Scientist: The target is the bromodomain of Xenopus laevis tyrosine-protein kinase BAZ1B: RRQNQEFQKCEEILAKLIKYRFSWPFREPFNADEIEDYTKVVTTPMDFQTMQSKCSCGSYQTVQEFLNDLKLVFGNTELYYEAGSSQLSCLEKTEQCARDLLGKH

The starting minibinder is: PVPPRPGESPAEQRERLARRLERFAWFFSFGVRIALRSVRDAADDDDEHHHRQAVRSARLLILFSLASFAADVRQILRDLRRVDQ

Structure prediction before any mutation:
Amino acid sequence: RRQNQEFQKCEEILAKLIKYRFSWPFREPFNADEIEDYTKVVTTPMDFQTMQSKCSCGSYQTVQEFLNDLKLVFGNTELYYEAGSSQLSCLEKTEQCARDLLGKH
Amino acid sequence: PVPPRPGESPAEQRERLARRLERFAWFFSFGVRIALRSVRDAADDDDEHHHRQAVRSARLLILFSLASFAADVRQILRDLRRVDQ
Repeated sequence: RRQNQEFQKCEEILAKLIKYRFSWPFREPFNADEIEDYTKVVTTPMDFQTMQSKCSCGSYQTVQEFLNDLKLVFGNTELYYEAGSSQLSCLEKTEQCARDLLGKH
Repeated sequence: PVPPRPGESPAEQRERLARRLERFAWFFSFGVRIALRSVRDAADDDDEHHHRQAVRSARLLILFSLASFAADVRQILRDLRRVDQ
């Protein structure tokens, strides 16, 4: 029951991140045309839609697993995209938004 | 590993690795904070079984978080060595 409340908070935070104006690069998995090139650089792809599905399916056993996926979204973006890209600018803003939301716990 | 970006200087590479380390350290610290809060919440409960289970769970979460963070730090240190070569 207490774990359900913590996962509900994770779902709420994730929903807010998805709605955040600058989160658009992180909302969906890479499409089939680009995924082969992406995975040459990024070993474990992750995105907010996949995380949302994992919340709904009960795939997260702990809040740490949720946090690890969030870390992957941000770390993968920094790994893949070049300096000056829109995605890196969005990363800086969205990561701060996530830290602010998480820090209210 | 974190490869250099086109036109990126060694100083820029080191700064990018520092931001990556700061990100990972923040998530590690936050994970530990959550685990310790769970123990404190259970300590306010008269149910000794609940408290013992919360401590066991927190221990596992901390060990998992530490192992994950240690692996991240090892990779960052390898990347920093590569930049300096």

Colleague: All the structures and binding effects here are computed predictions, not measurements.

Scientist: The binder's loop residue R5 hydrogen-bonds to the backbone of target E78 and Y81, while its F24 rests on target K71. Is binding worse or better with R5Y and F24K?

Colleague: Predicted to be far worse. No reliable pose emerges, so there are no contacts to interpret. The new lysine may repel target K71, but either substitution could be responsible.

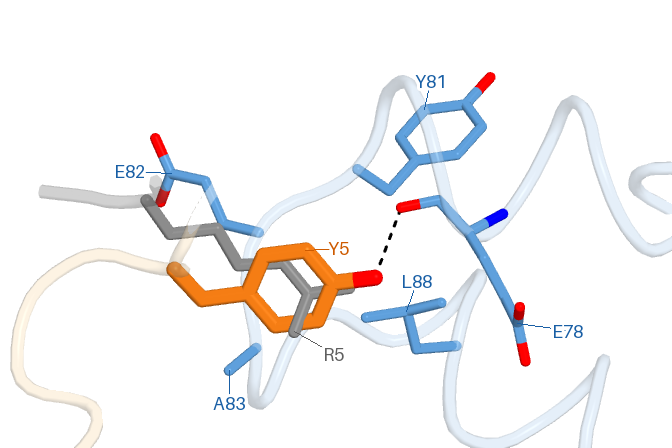
R5Y beside target E78, Y81 and E82, with the old side chain gray, the new one orange and target residues blue. Only one of the repeated predictions is pictured each time, with dashes for its possible hydrogen bonds; the description keeps to bonds found in a majority of the models.

Scientist: On the binder's first helix, E22 grazes target R99, and F27 nestles among target L67, L70, K71 and F74. Is binding lost with E22D and F27R?

Colleague: Yes, predicted binding falls sharply, again without a dependable pose. A charged arginine probably suits that largely hydrophobic patch poorly.

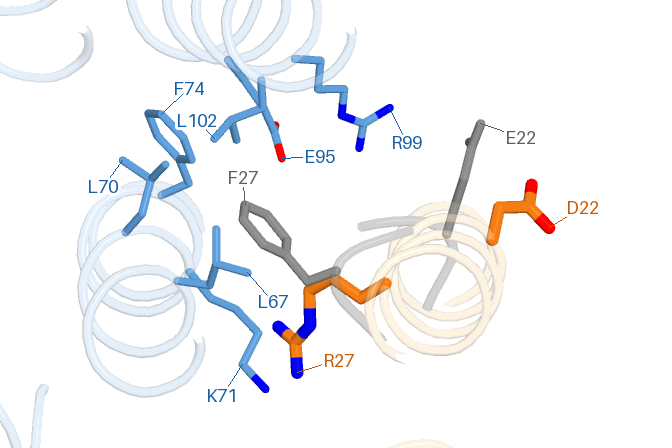
F27R and E22D laid onto the earlier pose, near target L67, F74 and R99.

Scientist: What is the expected effect of F27L at that patch, together with L61Y, where the binder's second helix touches target Q64?

Colleague: It is expected to diminish binding. Binder Y61 reaches target V63 and Q64, but L27 keeps only target K71. Leucine is hydrophobic, yet seemingly too small to cover what the ring does.

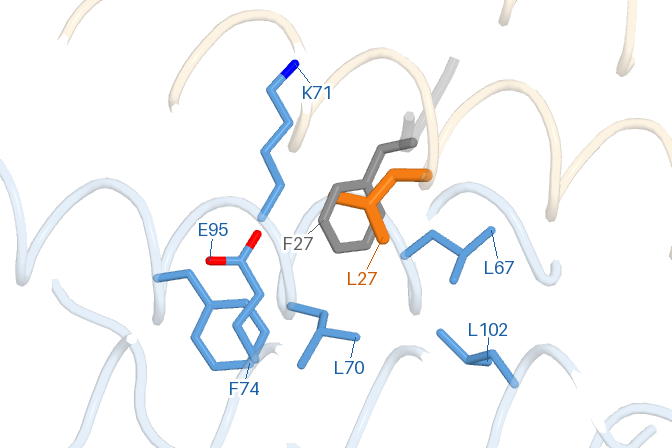
F27L among target L67, L70, K71 and F74.

Scientist: Binder W26 lies against target R99 and L102, and binder F30 against target L67 and L102. Which binds more tightly, the starting design or one with W26Y and F30V?

Colleague: The variant, by a wide predicted margin, so it becomes the template for further substitutions. Y26 hydrogen-bonds to the backbone of target R99, and V30 keeps target L67. Target L102 now meets binder F27 and takes a backbone hydrogen bond from binder R33. Smaller side chains may let the helix settle closer, though neither substitution can be credited alone.

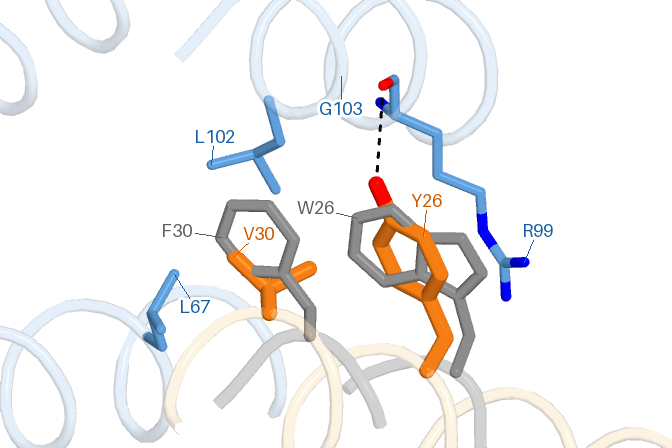
W26Y and F30V beside target L67, R99 and L102.

Scientist: Binder F24 leans on target K71, and binder G31 hardly reaches target Q64 and L67. Would F24L with G31I make a stronger or weaker candidate?

Colleague: Neither; it seems equivalent in the predictions, and the template stays. L24 retains target K71, and I31 sits against target Q64 and L67. The added contact brings no evident net benefit.

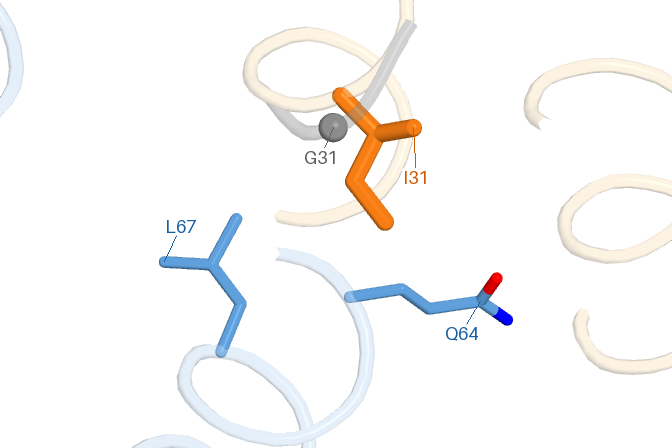
G31I next to target Q64 and L67.

Scientist: Binder R23 lies along target F74 and forms a salt bridge with target E95, while binder L61 touches target Q64. Is binding worse or better with R23D and L61N?

Colleague: Much worse, as modelled. D23 pairs with target R99 but puts a negative charge near target E95, and N61 shifts to target T62. The salt bridges from binder R20 and E22 also disappear. Charge reversal is a plausible cause.

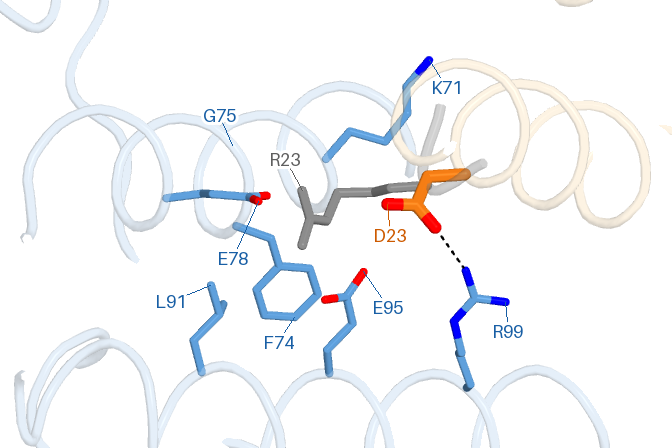
R23D near target F74, E78, E95 and R99.

Scientist: Binder S65 hydrogen-bonds to target Q64, and binder F24 still rests on target K71. Is binding lost with F24S and S65A?

Colleague: No, predicted binding improves, and this becomes the template. A65 touches target Q64 without the hydrogen bond, and S24 only brushes target K71. Binder R23 now contacts that lysine, while binder R19 replaces R20 in pairing with target E78. Removing the ring might make room for R23, but similar contacts appear in the F24L design without a gain, so the cause is unclear.

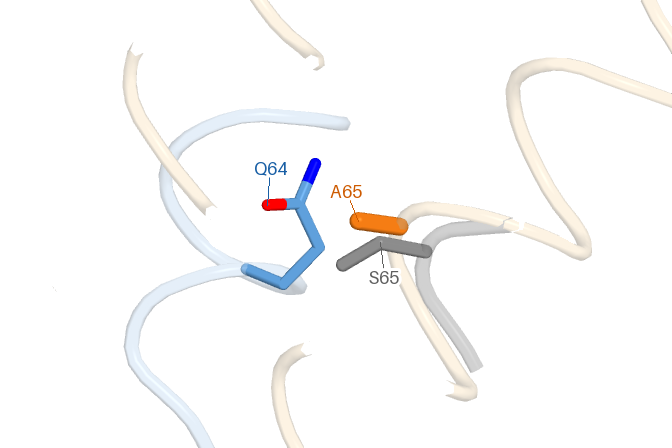
S65A beside target Q64.

Scientist: Binder F27 now spans target L67, L70, K71, F74 and L102, and binder R33 bonds to the backbone of that L102. What should I expect from F27L with R33L?

Colleague: Expect greatly diminished binding. L27 holds only target K71, and L33 has no lasting contact. Both designs with L27 lose the same core packing, and the missing hydrogen bond may add to the cost here.

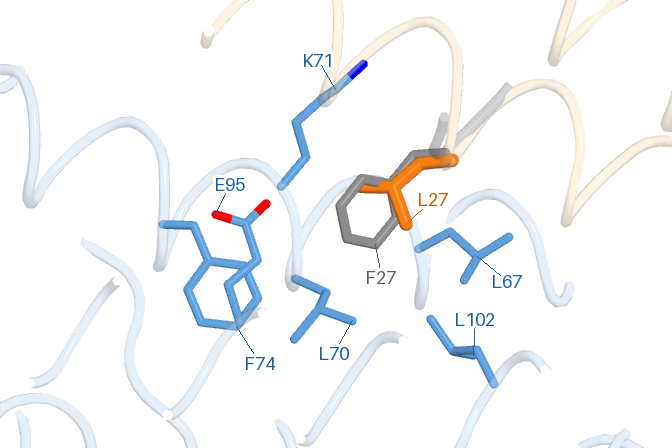
F27L facing target L67, K71, F74 and L102.

Scientist: Binder E22 forms a salt bridge with target R99, and binder R33 has its bond to target L102. Which binds more tightly, the template or a design with E22W and R33Y?

Colleague: The template is predicted to. W22 finds no steady partner, Y33 just grazes target H105, and binder Y26 loses its backbone hydrogen bond. The rings apparently remove polar links while offering little packing in return.

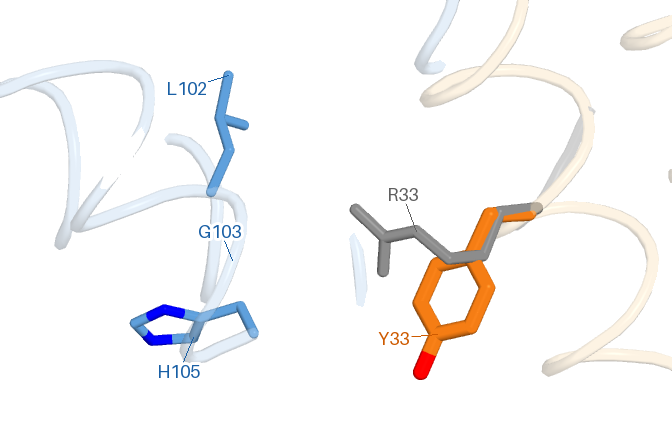
R33Y near target L102, G103 and H105.

Scientist: Binder Y26 bonds to the backbone of target R99, and binder F64 covers target Q64 and E65. Would Y26W with F64A be stronger or weaker?

Colleague: Neither; computed binding is about level, so the template is kept. W26 trades the hydrogen bond for contact with target L102, which binder F27 gives up, and A64 still touches target Q64. Either ring seems acceptable at binder position 26, unless the substitutions offset each other.

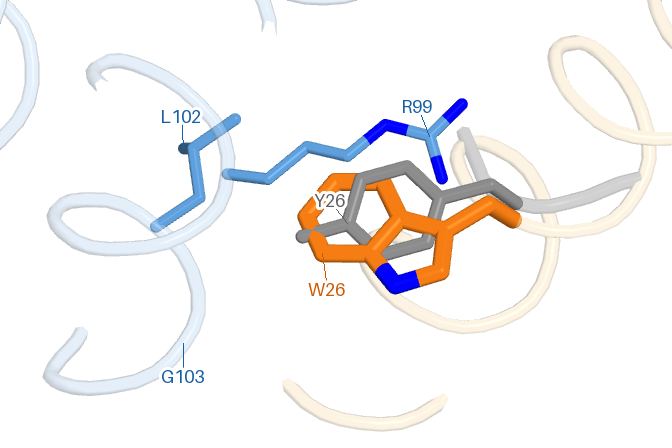
Y26W beside target R99, L102 and G103.

Scientist: Binder R5 holds the backbone of target E78 and Y81, and binder L61 meets target Q64. Is binding worse or better with R5E and L61N?

Colleague: Far worse in the prediction, with no trustworthy pose. Glutamate's side chain cannot donate arginine's hydrogen bonds and may be repelled by target E78 and E82. Asparagine at binder position 61 could contribute too.

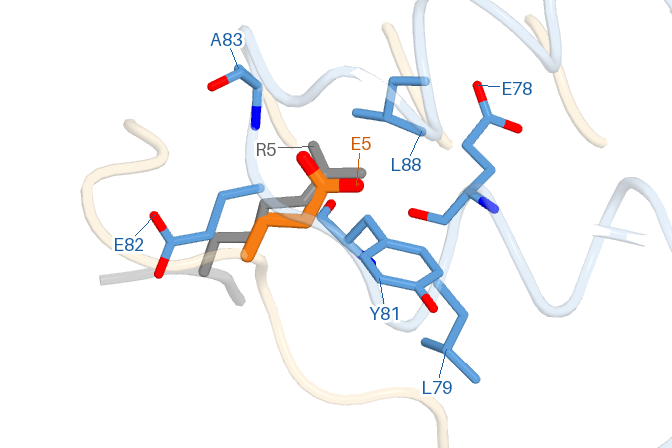
R5E laid onto the earlier pose, near target E78, Y81 and E82.

Scientist: Binder F27 fills the hydrophobic patch, whereas binder D45 has no consistent target contact. Is binding lost with F27P and D45A?

Colleague: Yes, modelled binding declines steeply. The binder adopts another pose, with P27 against target W24, F30 and Q87, and A45 still unengaged. Proline removes the ring and tends to disrupt helices, which probably undermines the original fit.

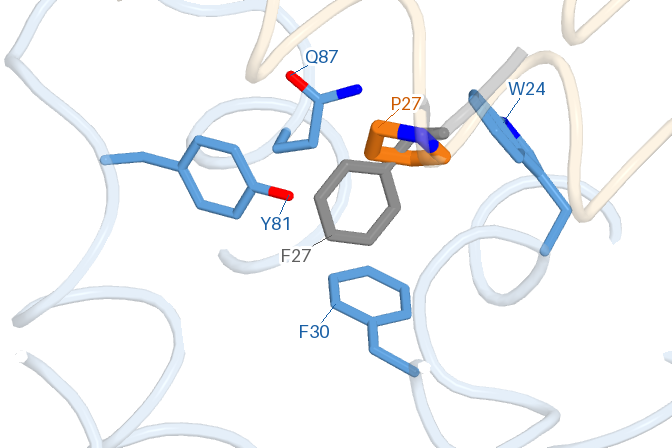
F27P near target W24, F30, Y81 and Q87, with the old binder laid onto the new pose.

Scientist: What is the expected effect of R5N and E22A, replacing the binder's arginine that bonds to target E78 and Y81 and its glutamate that pairs with target R99?

Colleague: Binding is expected to be much weaker. The pose changes, leaving N5 without a stable contact and A22 skimming target I35. Losing two separate polar attachments may be enough to dislodge the binder.

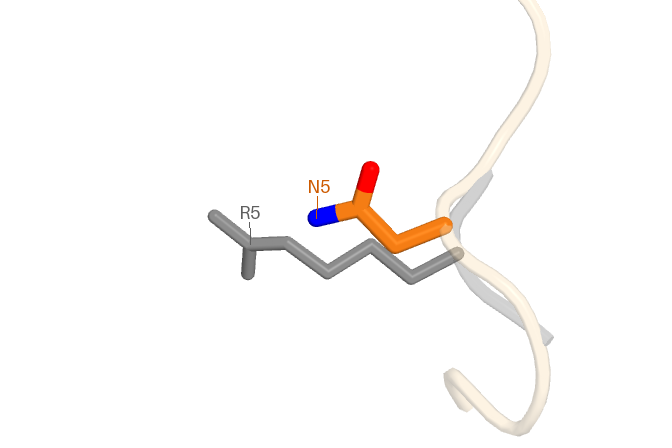
R5N, with the old binder laid onto the new pose and no target residue close enough to draw.

Scientist: Binder R16 only brushes target E78 and L79, while binder Y26 rests on and bonds to target R99. Does the template or a design with R16G and Y26L bind more tightly?

Colleague: The template, by a large computed margin. L26 touches target R99 without the hydrogen bond, G16 has no regular partner, and binder E22 loses its salt bridge. Leucine may be a poor stand-in for a ring, and glycine may loosen the helix.

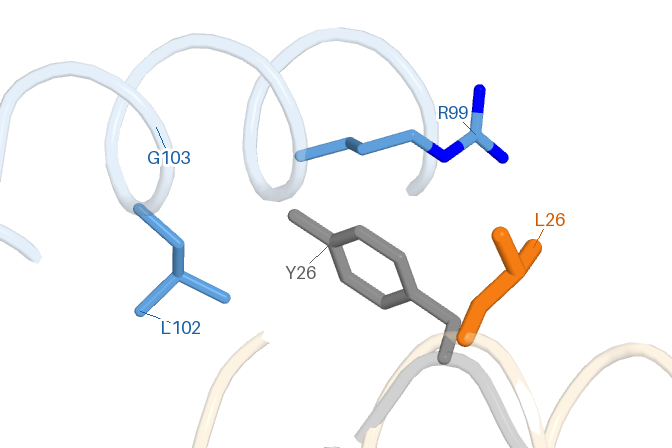
Y26L beside target R99, L102 and G103.

Scientist: Binder R23 lies across target K71 and F74 and pairs with target E78 and E95. Binder F64 contacts target Q64 and E65. Would R23P with F64T be stronger or weaker?

Colleague: Much weaker, the predictions suggest. P23 scarcely reaches target E95 and R99, and T64 keeps only target Q64. Both of the arginine's salt bridges are gone, and proline probably strains the helix as well.

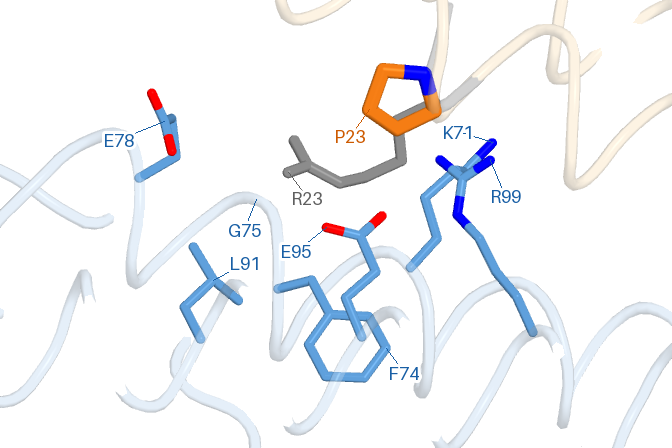
R23P near target K71, F74, E78 and E95.

Scientist: Is binding worse or better with R5F and F64L, where the binder's arginine bonds to the backbone of target E78 and Y81 and its phenylalanine covers target Q64 and E65?

Colleague: Predicted to be better, making this the template. F5 lies against target L79, Y80, Y81 and E82, and L64 against target T62 and Q64. Broad ring packing may outweigh the lost hydrogen bonds, although L64 could share the credit. Since tyrosine resembles phenylalanine, this also casts suspicion on F24K in the R5Y design.

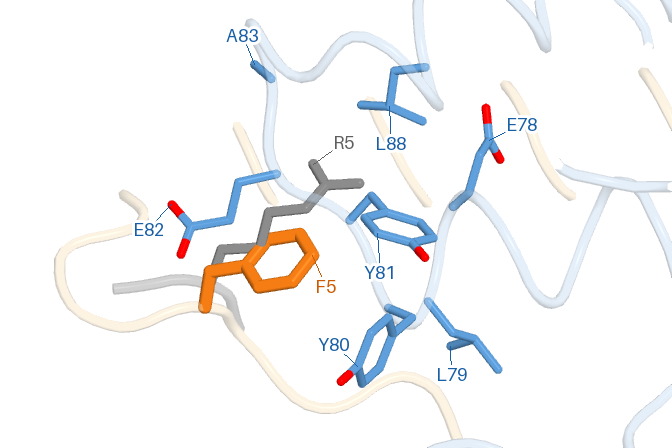
R5F beside target L79, Y80, Y81 and E82.

Scientist: Binder R23 still bridges target E78 and E95, while binder H50 has no persistent contact. Is binding lost with R23S and H50D?

Colleague: Yes, predicted binding declines. S23 only skims target E95 and R99, D50 stays unengaged, and binder F5 slips off target Y80 and Y81. Binder R20 picks up target E78, but that apparently cannot replace a long, positive side chain at position 23.

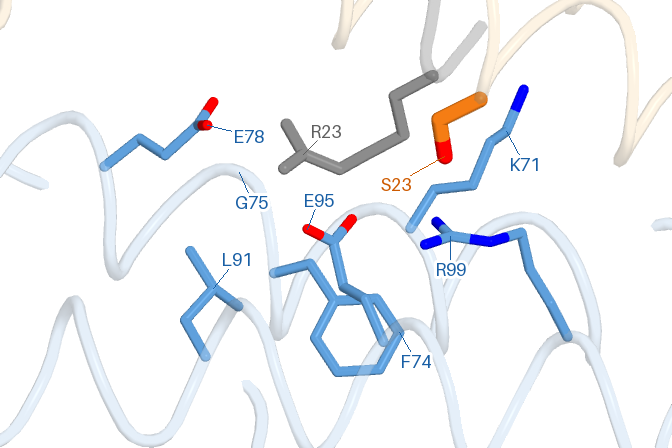
R23S near target F74, E78, E95 and R99.

Scientist: Which design ranks highest overall?

Colleague: The one carrying R5F, F24S, W26Y, F30V, F64L and S65A, predicted to bind far better than the start through a confidently modelled interface: PVPPFPGESPAEQRERLARRLERSAYFFSVGVRIALRSVRDAADDDDEHHHRQAVRSARLLILLALASFAADVRQILRDLRRVDQ

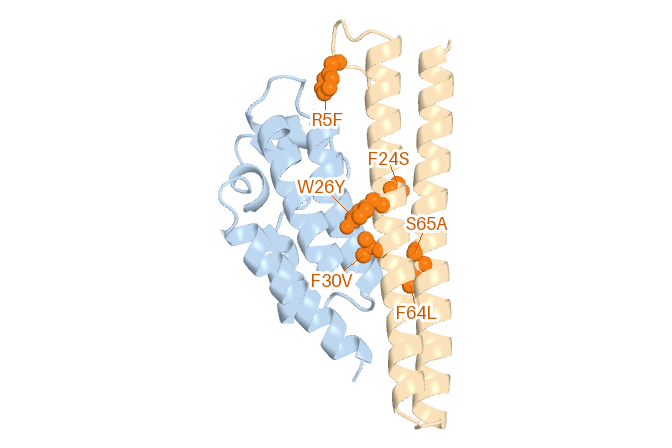
The whole final complex, with the target pale blue, the binder pale orange and side chains that differ from the start as orange spheres.

Scientist: What does this target want from a binder?

Colleague: The predictions favor a helix presenting phenylalanine at 27 to the hydrophobic patch around target L67 and F74, and arginine at 23 between target E78 and E95. Nearby, they favor a ring at binder position 26 with a compact valine at 30, flanked by E22 pairing with target R99 and R33 bonding to the backbone of target L102.

In the binder's loop, position 5 can use arginine's hydrogen bonds, though the best design has phenylalanine there with leucine at 64. Binder positions 24 and 64 need no ring, and 65 needs no hydrogen bond.

Designs fare worse when they shrink or charge binder position 27, remove R23, put proline in the contact helix, or place like charges beside target K71, E78 or E95. Because the substitutions come in pairs, each single-position preference remains an inference.